# Tuning a minibinder against a FliG domain-containing protein

The target is a flagellar motor switch protein FliG C-terminal domain-containing protein from a Rhodospirillales bacterium, possibly just one domain of it. Its binding site pairs a largely hydrophobic helix with neighboring strands and loops near the N-terminus.

Target sequence: MKIAVTKSSDNAFEITFGEQKISVGLDDLKSLLMEVTRVLTPGGGLSKRSDTQASDLVSRMKTADDVGIQNFIPSVDEDDILILLKYGEDDEALLKKFYSNMSERSRKMHAEDMAYKFQNGIPSGQLEAAISRLLKTAQQMEEDGSLTFAL

Starting binder, 77 residues in three helices: SRREARRLLMDVLPKVLQLIVTAVKGGLGEEEMREFKREVRRNIRNLERLAEMLRALGDEENYEVAMRMAYMLRSMQ

Folding the sequences together gives this model.
């Protein structure tokens, strides 16, 4: 079935579903996209806050000092690291930041475990819980100076 | 400006939907995949810039929309 969307006026969009066409406004298109992305996101059904926290953590970790990452990895659950790296698996900078601070053997084990354990995505509850635990530890380490983030 | 942010939102959301449809359908050749990835990256940058404008305007609802779309597109890179 063909699915297409075009702007039909200054305040409206036309969505095509095969031979059927519907007219929607901006608020309707926003609602559609929020529902579609909720279903398609790994872990499905994640709250907006959980997605924001995960993305924010990824962004911050990319700016962390290398010694800080070396302190961080043993300070957290290995499975939580796997979940973070699976979430950001298409972010080359994130992967480089973590893997360059691991041995080659550890990096290969993490890559294999990530593909094996999460080949069907990350269950939504596991992502939220892992990100929450990682944030708590990162905050503690930032406060004691063992982990620093660039602005 | 508020008017400028709304215009950008009107322009980017249909593009996000098209990119999602393209990703779900698949079947892109090598050159089409490169163009698709380029468009994904461009729209991520536009969405993140738009999100900063929306935050500065205090429009938290549309800020969350823009950031959610950026997160979705990041999964397609």
């Amino acid at each position: 079935m063909k699915i297409a969307v075009t702007k039909s006026s200054d305040n409206a969009f036309e969505i095509t579903f095969g031979e059927q066409k519907i007219s929607v406004g901006l608020d309707d298109l926003k609602s559609l996209l929020m529902e579609v992305t909720r279903v398609l996101t790994p872990g499905g059904g994640l709250s907006k806050r959980s997605d924001t926290q995960a993305s924010d953590l990824v962004s911050r970790m990319k700016t962390a000092d290398d010694v800080g990452i070396q302190n961080f990895i043993p300070s957290v659950d290995e499975d939580d690291i796997l979940i973070l790296l699976k979430y950001g698996e298409d972010d080359e900078a994130l992967l480089k930041k973590f893997y360059s601070n691991m041995s080659e053997r550890s990096r290969k084990m993490h890559a294999e475990d990530m593909a094996y354990k999460f080949q069907n995505g990350i269950p939504s509850g596991q992502l939220e819980a892992a990100i929450s635990r990682l944030l708590k530890t990162a905050q503690q380490m930032e406060e004691d100076g063992s982990l620093t983030f660039a602005l | 400006s508020r008017r400028e942010a709304r215009r950008l939102l009107m322009d980017v959301l249909p593009k996000v939907l098209q990119l999602i449809v393209t990703a779900v359908k698949g079947g892109l050749g090598e050159e089409e995949m490169r163009e698709f990835k380029r468009e994904v990256r461009r729209n991520i940058r536009n969405l993140e810039r738009l999100a900063e404008m929306l935050r500065a305007l205090g429009d938290e609802e549309n800020y969350e929309v823009a950031m959610r779309m950026a997160y979705m597109l990041r999964s397609m890179q």

All structures and outcomes here come from computation, not experiment. Each variant adds mutations to the best binder so far, called the template.

## 1. L17F and M69K

Q: Binder Leu17 rests against target Val5 and Leu33, and binder Met69 against target Leu33 and Thr37. Do L17F and M69K improve predicted affinity?

A: No, it is far poorer, and the model cannot place the binder reliably. A bulky ring and a charge probably fit badly around target Leu33.

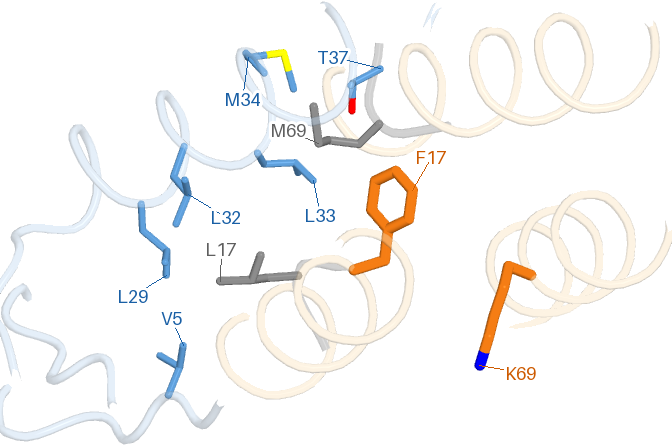
L17F and M69K near target Val5, Leu33 and Thr37, with old side chains gray, new ones orange and target residues blue. Throughout, dashed lines are the polar contacts of just the one model drawn; the text counts only contacts that most of the models share.

## 2. L13A and R68F

Q: Binder Leu13 touches target Leu29, Lys30 and Leu33. Binder Arg68 hydrogen-bonds to the target's Met34 backbone and Thr37, and pairs with its Asp51. How do L13A and R68F affect predicted binding?

A: Very negatively, with no dependable complex. Alanine likely leaves a cavity, and phenylalanine cannot supply arginine's polar bonds.

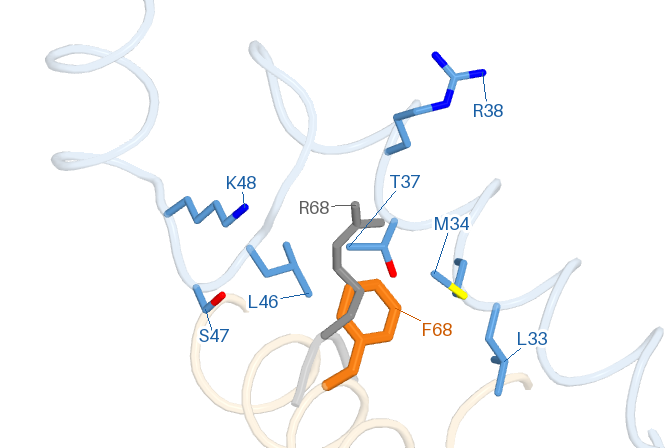
R68F beside target Met34, Thr37 and Arg38.

## 3. L17Q, K25Y and R68E

Q: Binder Leu17 meets target Val5 and Leu33, while the binder's Lys25 grazes the target's N-terminus and its Arg68 grips the target helix. Where does L17Q/K25Y/R68E land relative to the template?

A: Far below it in the prediction, without a settled binding mode. Glutamine may bury a polar group, and glutamate may repel target Asp51.

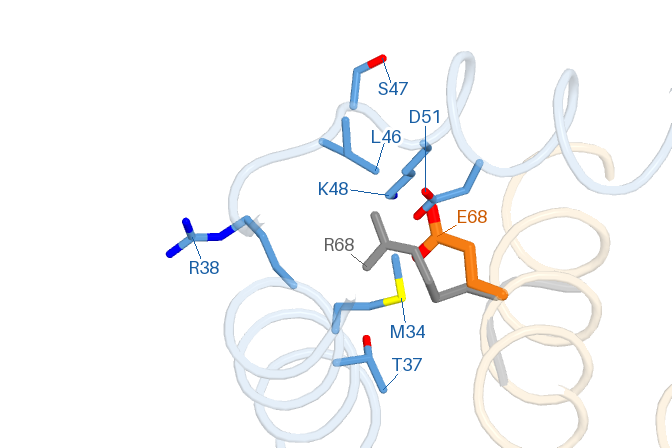
R68E overlaid on the template's pose, near target Met34, Thr37 and Asp51.

## 4. M10N and K25Q

Q: Binder Met10 lies against target Lys7, Asp10, Asn11, Phe13 and Leu26, and binder Lys25 skims target Met1 through Ile3. Any predicted binding penalty from M10N and K25Q?

A: None; it's a bonus, and this becomes the template. Binder Asn10 hydrogen-bonds to target Asn11, backbone included, and binder Gln25 to the backbone of target Met1. Amides seem to suit these loops, though either mutation could drive the gain.

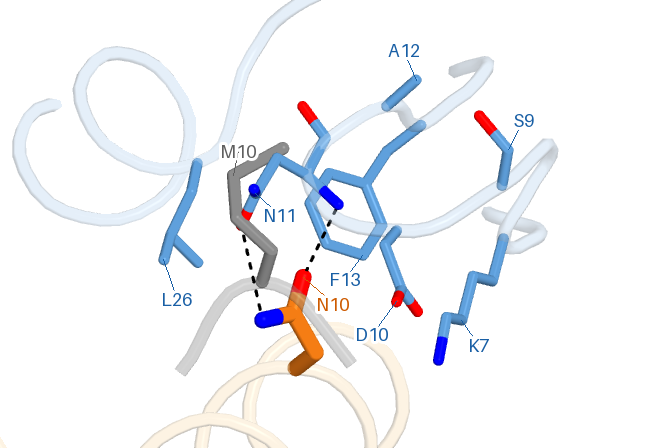
M10N among target Lys7, Asn11 and Phe13.

## 5. P14A, L17A and R68Y

Q: The binder's Pro14 and Leu17 together cover target Val5, Phe13, Leu29 and Leu33, and its Arg68 bonds to target Met34 and Thr37. With P14A, L17A and R68Y, is predicted binding stronger or weaker?

A: Much weaker, and the binder's position becomes uncertain. The alanines probably hollow out the hydrophobic contact.

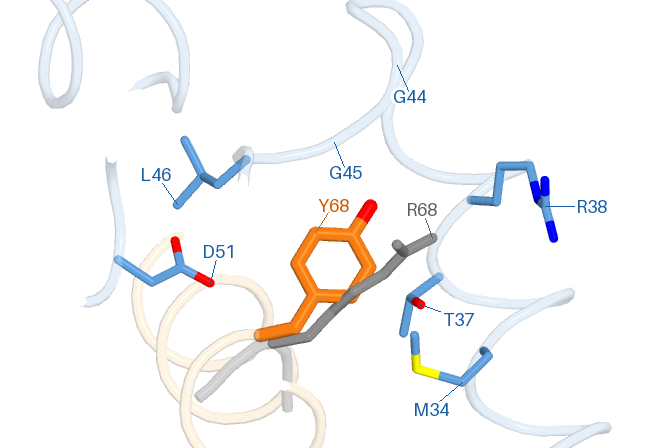
R68Y overlaid on the template's pose, near target Met34 and Thr37.

## 6. Y63V, R68Y and Y71M

Q: Binder Tyr63 brushes target Thr52, binder Arg68 holds target Met34 and Thr37, and binder Tyr71 meets target Leu46 and Asp51. Do Y63V, R68Y and Y71M reduce predicted affinity?

A: Yes, sharply. Binder Tyr68 touches target Met34 and Thr37 without hydrogen bonding, and binder Glu61 loses its salt bridge to target Lys30. Packing alone appears a poor substitute for these polar links.

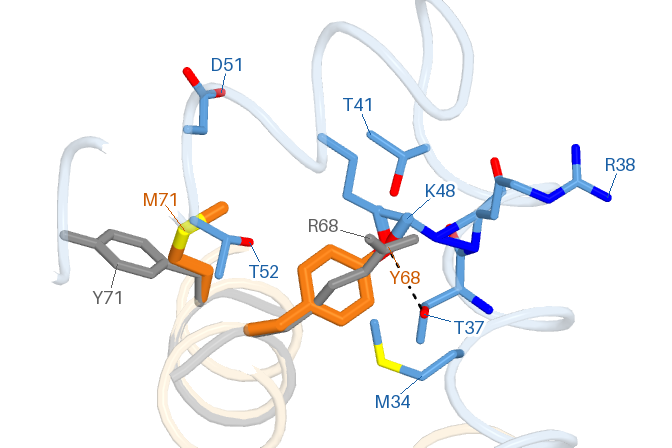
R68Y and Y71M near target Met34, Thr37 and Asp51.

## 7. M33R and R55E

Q: On binder helix 2, Met33 has no lasting target contact, while Arg55 pairs with target Asp56. Do M33R and R55E give better predicted affinity?

A: No, about equal, so the template stays. The binder shifts and the salt bridge disappears, suggesting that it contributes little.

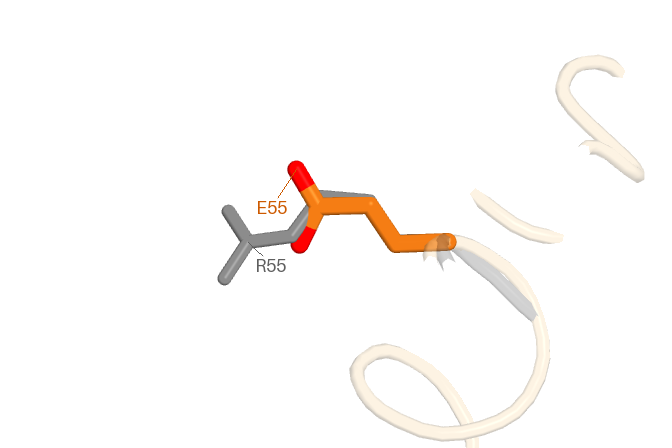
R55E, with no target residue close enough to draw.

## 8. R6V, N62K and R68L

Q: Binder Arg6 grazes target Asn11 and Leu26. Binder Asn62 hydrogen-bonds to target Lys30, and binder Arg68 to target Met34 and Thr37. What is the expected impact of R6V, N62K and R68L on binding?

A: Strongly negative, and no convincing complex emerges. The new lysine may repel target Lys30, while leucine's side chain cannot hydrogen-bond.

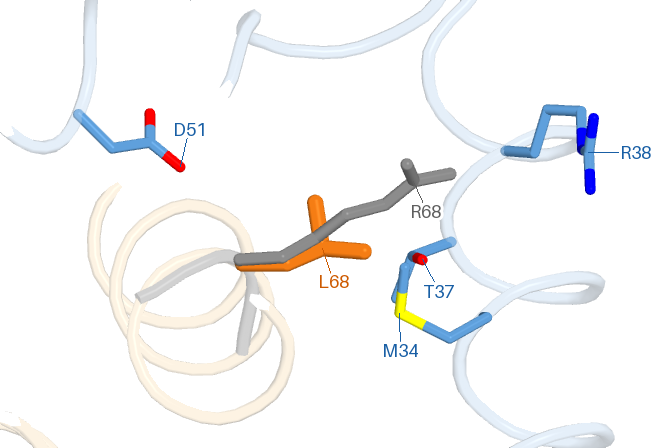
R68L overlaid on the template's pose, near target Met34 and Thr37.

## 9. E4D, A5S and A70L

Q: Binder Glu4, Ala5 and Ala70 all sit outside the interface. Where does E4D/A5S/A70L rank against the template?

A: Above it in the prediction, so all three carry forward. None contacts the target, but the binder shifts: its Arg6 settles on target Leu26, and its Gln18 bonds to the backbone of target Ile3. The benefit is presumably indirect.

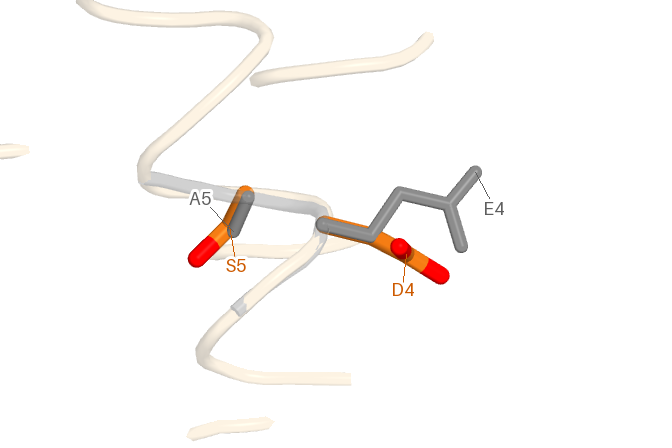
E4D and A5S, with no target residue in drawing range.

## 10. V21A, Y63Q and R68K

Q: Binder Val21 touches target Ile3, binder Tyr63 is now off the interface, and binder Arg68 bonds to target Met34 and Thr37. Any computed binding penalty from V21A, Y63Q and R68K?

A: Yes, a penalty. Binder Ala21 still reaches target Ile3, but binder Lys68 trades arginine's hydrogen bonds for bonding to target Thr52. Positive charge alone may be insufficient here.

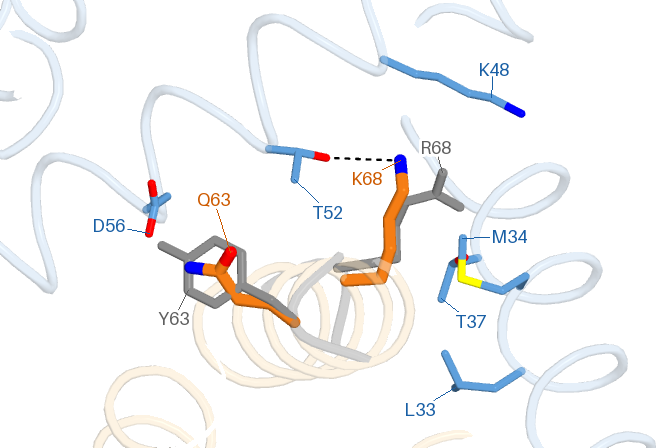
R68K and Y63Q near target Met34, Thr37 and Thr52.

## 11. L17R and I20L

Q: Binder Leu17 sits on target Val5 and Leu33, and binder Ile20 lightly contacts the target helix. Is modelled binding stronger or weaker with L17R and I20L?

A: Far weaker, with no trustworthy placement. Burying arginine's charge seems a likelier cause than the conservative leucine swap.

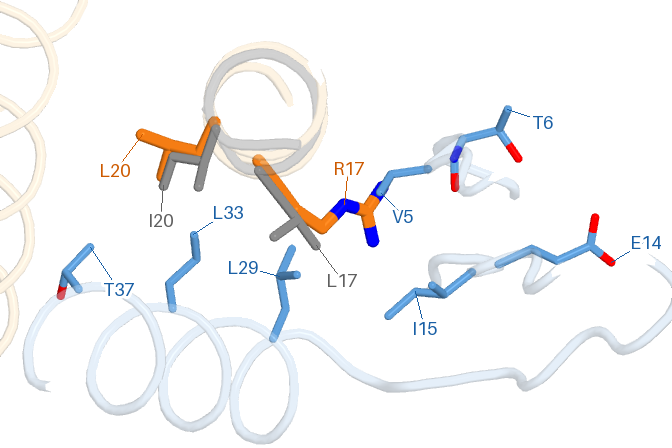
L17R and I20L overlaid on the template's pose, near target Val5, Leu29 and Leu33.

## 12. E60K and V65K

Q: Binder Glu60 lacks a regular target partner, while binder Val65 nestles against target Lys30 and Met34. Do E60K and V65K reduce predicted affinity?

A: Yes, greatly, and the model finds no clear arrangement. A lysine replacing that valine plausibly disrupts packing and repels target Lys30.

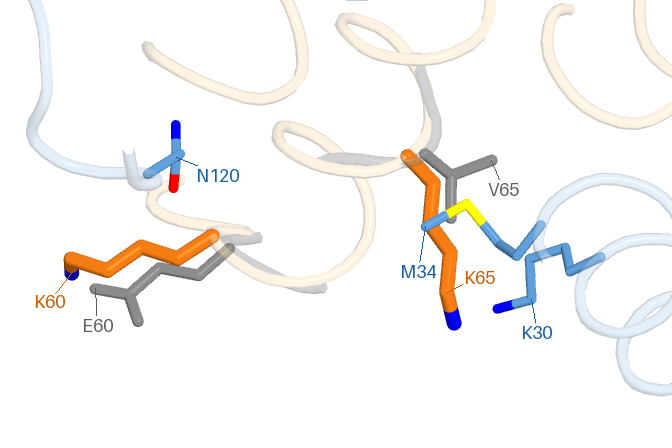
V65K and E60K overlaid on the template's pose, near target Lys30 and Met34.

## 13. E64F and R68Y

Q: Binder Glu64 skims target Met34, and binder Arg68 bonds to target Met34 and Thr37. Do E64F and R68Y improve computed affinity?

A: No, it is far poorer. Both rings touch target Met34 in a shifted complex, but tyrosine bonds to the backbone of target Ser47 instead, and binder Val65 leaves target Met34. The rings may unseat helix 3.

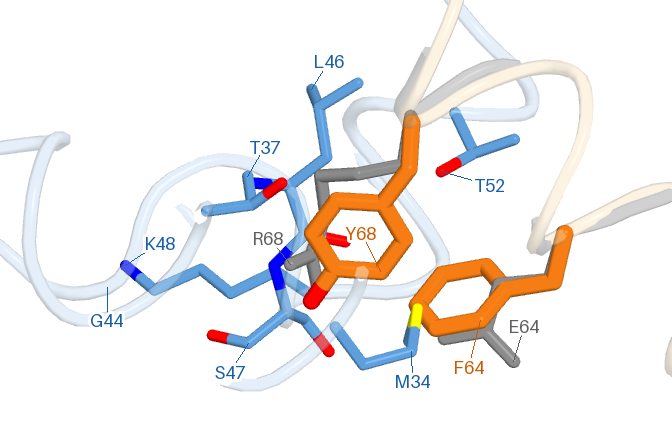
R68Y and E64F near target Met34, Thr37 and Ser47.

## 14. K37R and L47A

Q: Binder Lys37 and Leu47, on helix 2, make no sustained target contact. How would you describe the predicted impact of K37R and L47A on binding?

A: Positive, making this the template. Both positions stay off the interface, but the binder moves: its Leu17 gains target Leu29, its Tyr71 gains target Thr41, and its Met69 loses target Thr37. Repacking within the binder might be responsible.

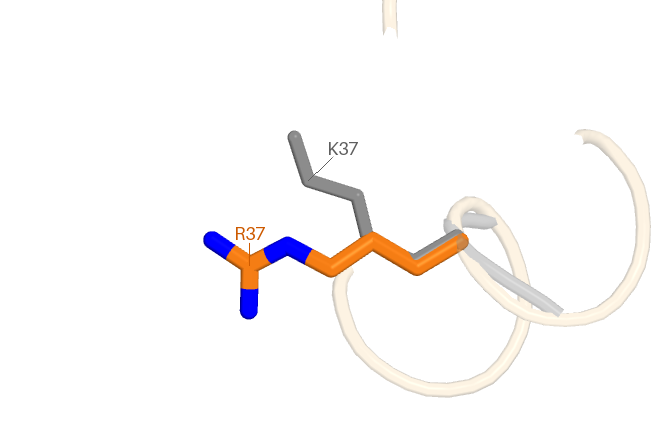
K37R, with no target residue near enough to show.

## 15. P14E and R68V

Q: Binder Pro14 lies against target Phe13 and Leu29, and binder Arg68 holds target Met34 and Thr37. Where does P14E/R68V land relative to the template?

A: Far below it, with no reliable predicted complex. Glutamate probably buries a charge, and valine cannot reproduce arginine's reach or bonds.

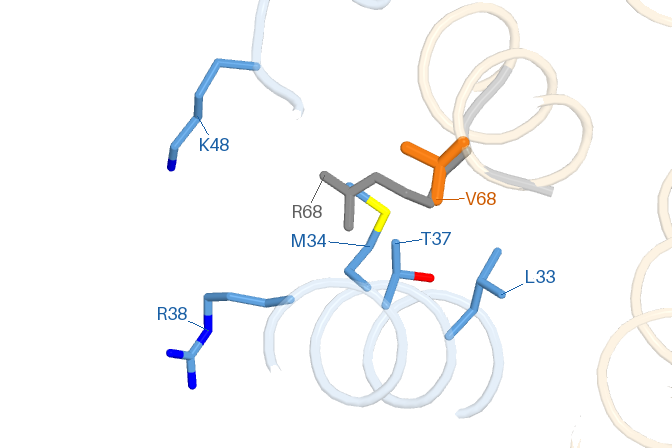
R68V beside target Leu33, Met34 and Thr37.

## 16. R6K, M33R and R55E

Q: Binder Arg6 leans on target Leu26, while binder Met33 and Arg55 are off the interface in this template. Any predicted binding penalty from R6K, M33R and R55E?

A: None, and no bonus either, so the template stays. Binder Lys6 only grazes target Asn11 and Leu26, suggesting that close packing here is optional.

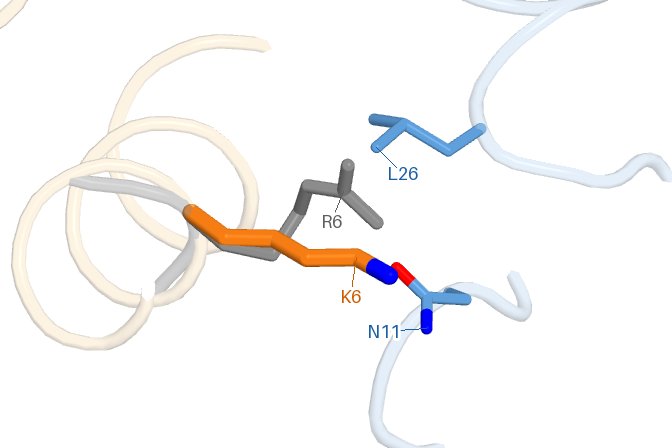
R6K near target Asn11 and Leu26.

## 17. R7K, G29S and M33R

Q: Binder Arg7, Gly29 and Met33 have no persistent target partners. Do R7K, G29S and M33R make predicted binding stronger or weaker?

A: Neither; about equal, and the template is unchanged. The replacements also stay clear of the target, which likely explains the tie.

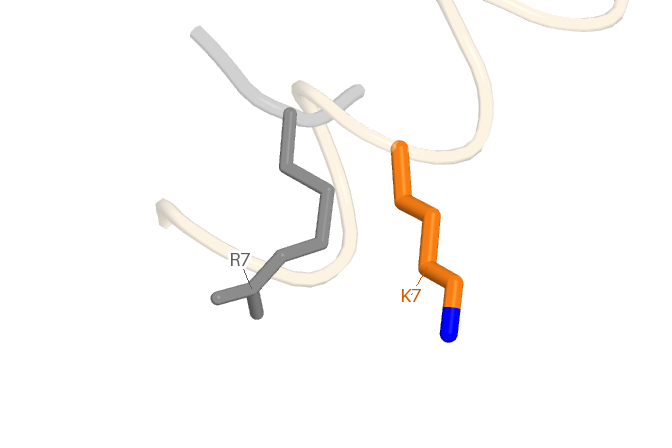
R7K, with no target residue close enough to draw.

## 18. A56E and M67E

Q: Binder Ala56 and Met67 lie outside the contact surface. Do A56E and M67E reduce expected affinity?

A: No, they leave it about the same and are not kept. Neither glutamate engages the target, so their charges probably matter little.

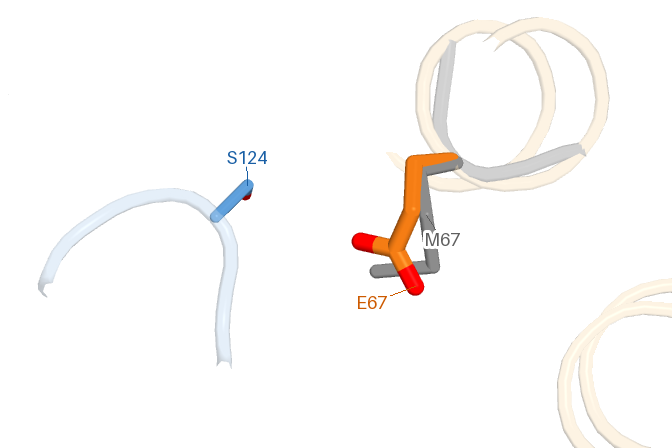
M67E near target Ser124.

## 19. R55E and A56E

Q: Binder Arg55 and Ala56, on helix 2, hold no lasting target contact. Do R55E and A56E give better predicted affinity?

A: No, about equal, and the template stands. Both positions remain off the interface, where acidic residues appear tolerated.

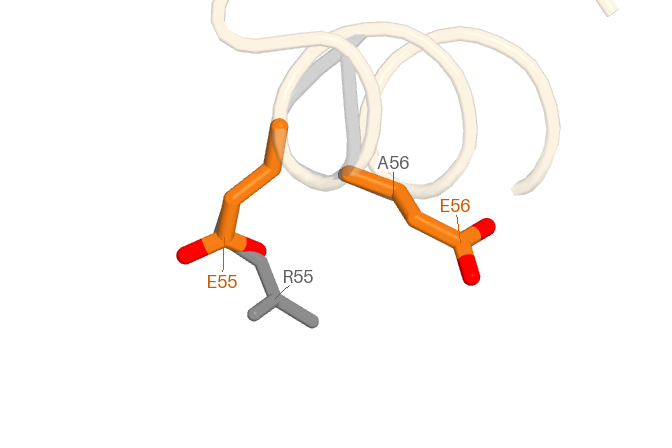
R55E and A56E, with no target residue in drawing range.

## What this target wants from a binder

The best design is variant 14, carrying E4D, A5S, M10N, K25Q, K37R, L47A and A70L. It ranks far above the start, with a confidently predicted interface.

Final sequence: SRRDSRRLLNDVLPKVLQLIVTAVQGGLGEEEMREFRREVRRNIRNAERLAEMLRALGDEENYEVAMRMLYMLRSMQ

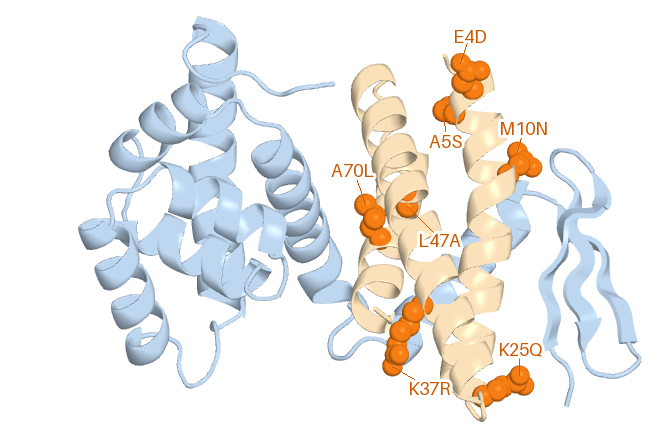
The final complex, with the target pale blue, the binder pale orange and side chains that differ from the start as orange spheres.

The predictions favor a hydrophobic center built from binder helices 1 and 3. The binder's Leu13, Pro14, Leu17, Val65 and Met69 cover target Phe13 and the helical stretch from Leu29 to Met34.

Around that center, they favor well-placed polar groups. Amides at binder positions 10, 18 and 25 hydrogen-bond to target backbone, and binder Glu61 and Asn62 engage target Lys30. Binder Arg68 bonds to the target's Met34 backbone and Thr37. Every variant replacing it ranks lower, with the lysine variant falling least, although each carries other mutations too.

The predictions argue against charging or shrinking the hydrophobic center, placing lysine near target Lys30, or giving up binder Arg68. Positions off the interface, especially on helix 2, are more forgiving, and some changes there may help the binder seat itself.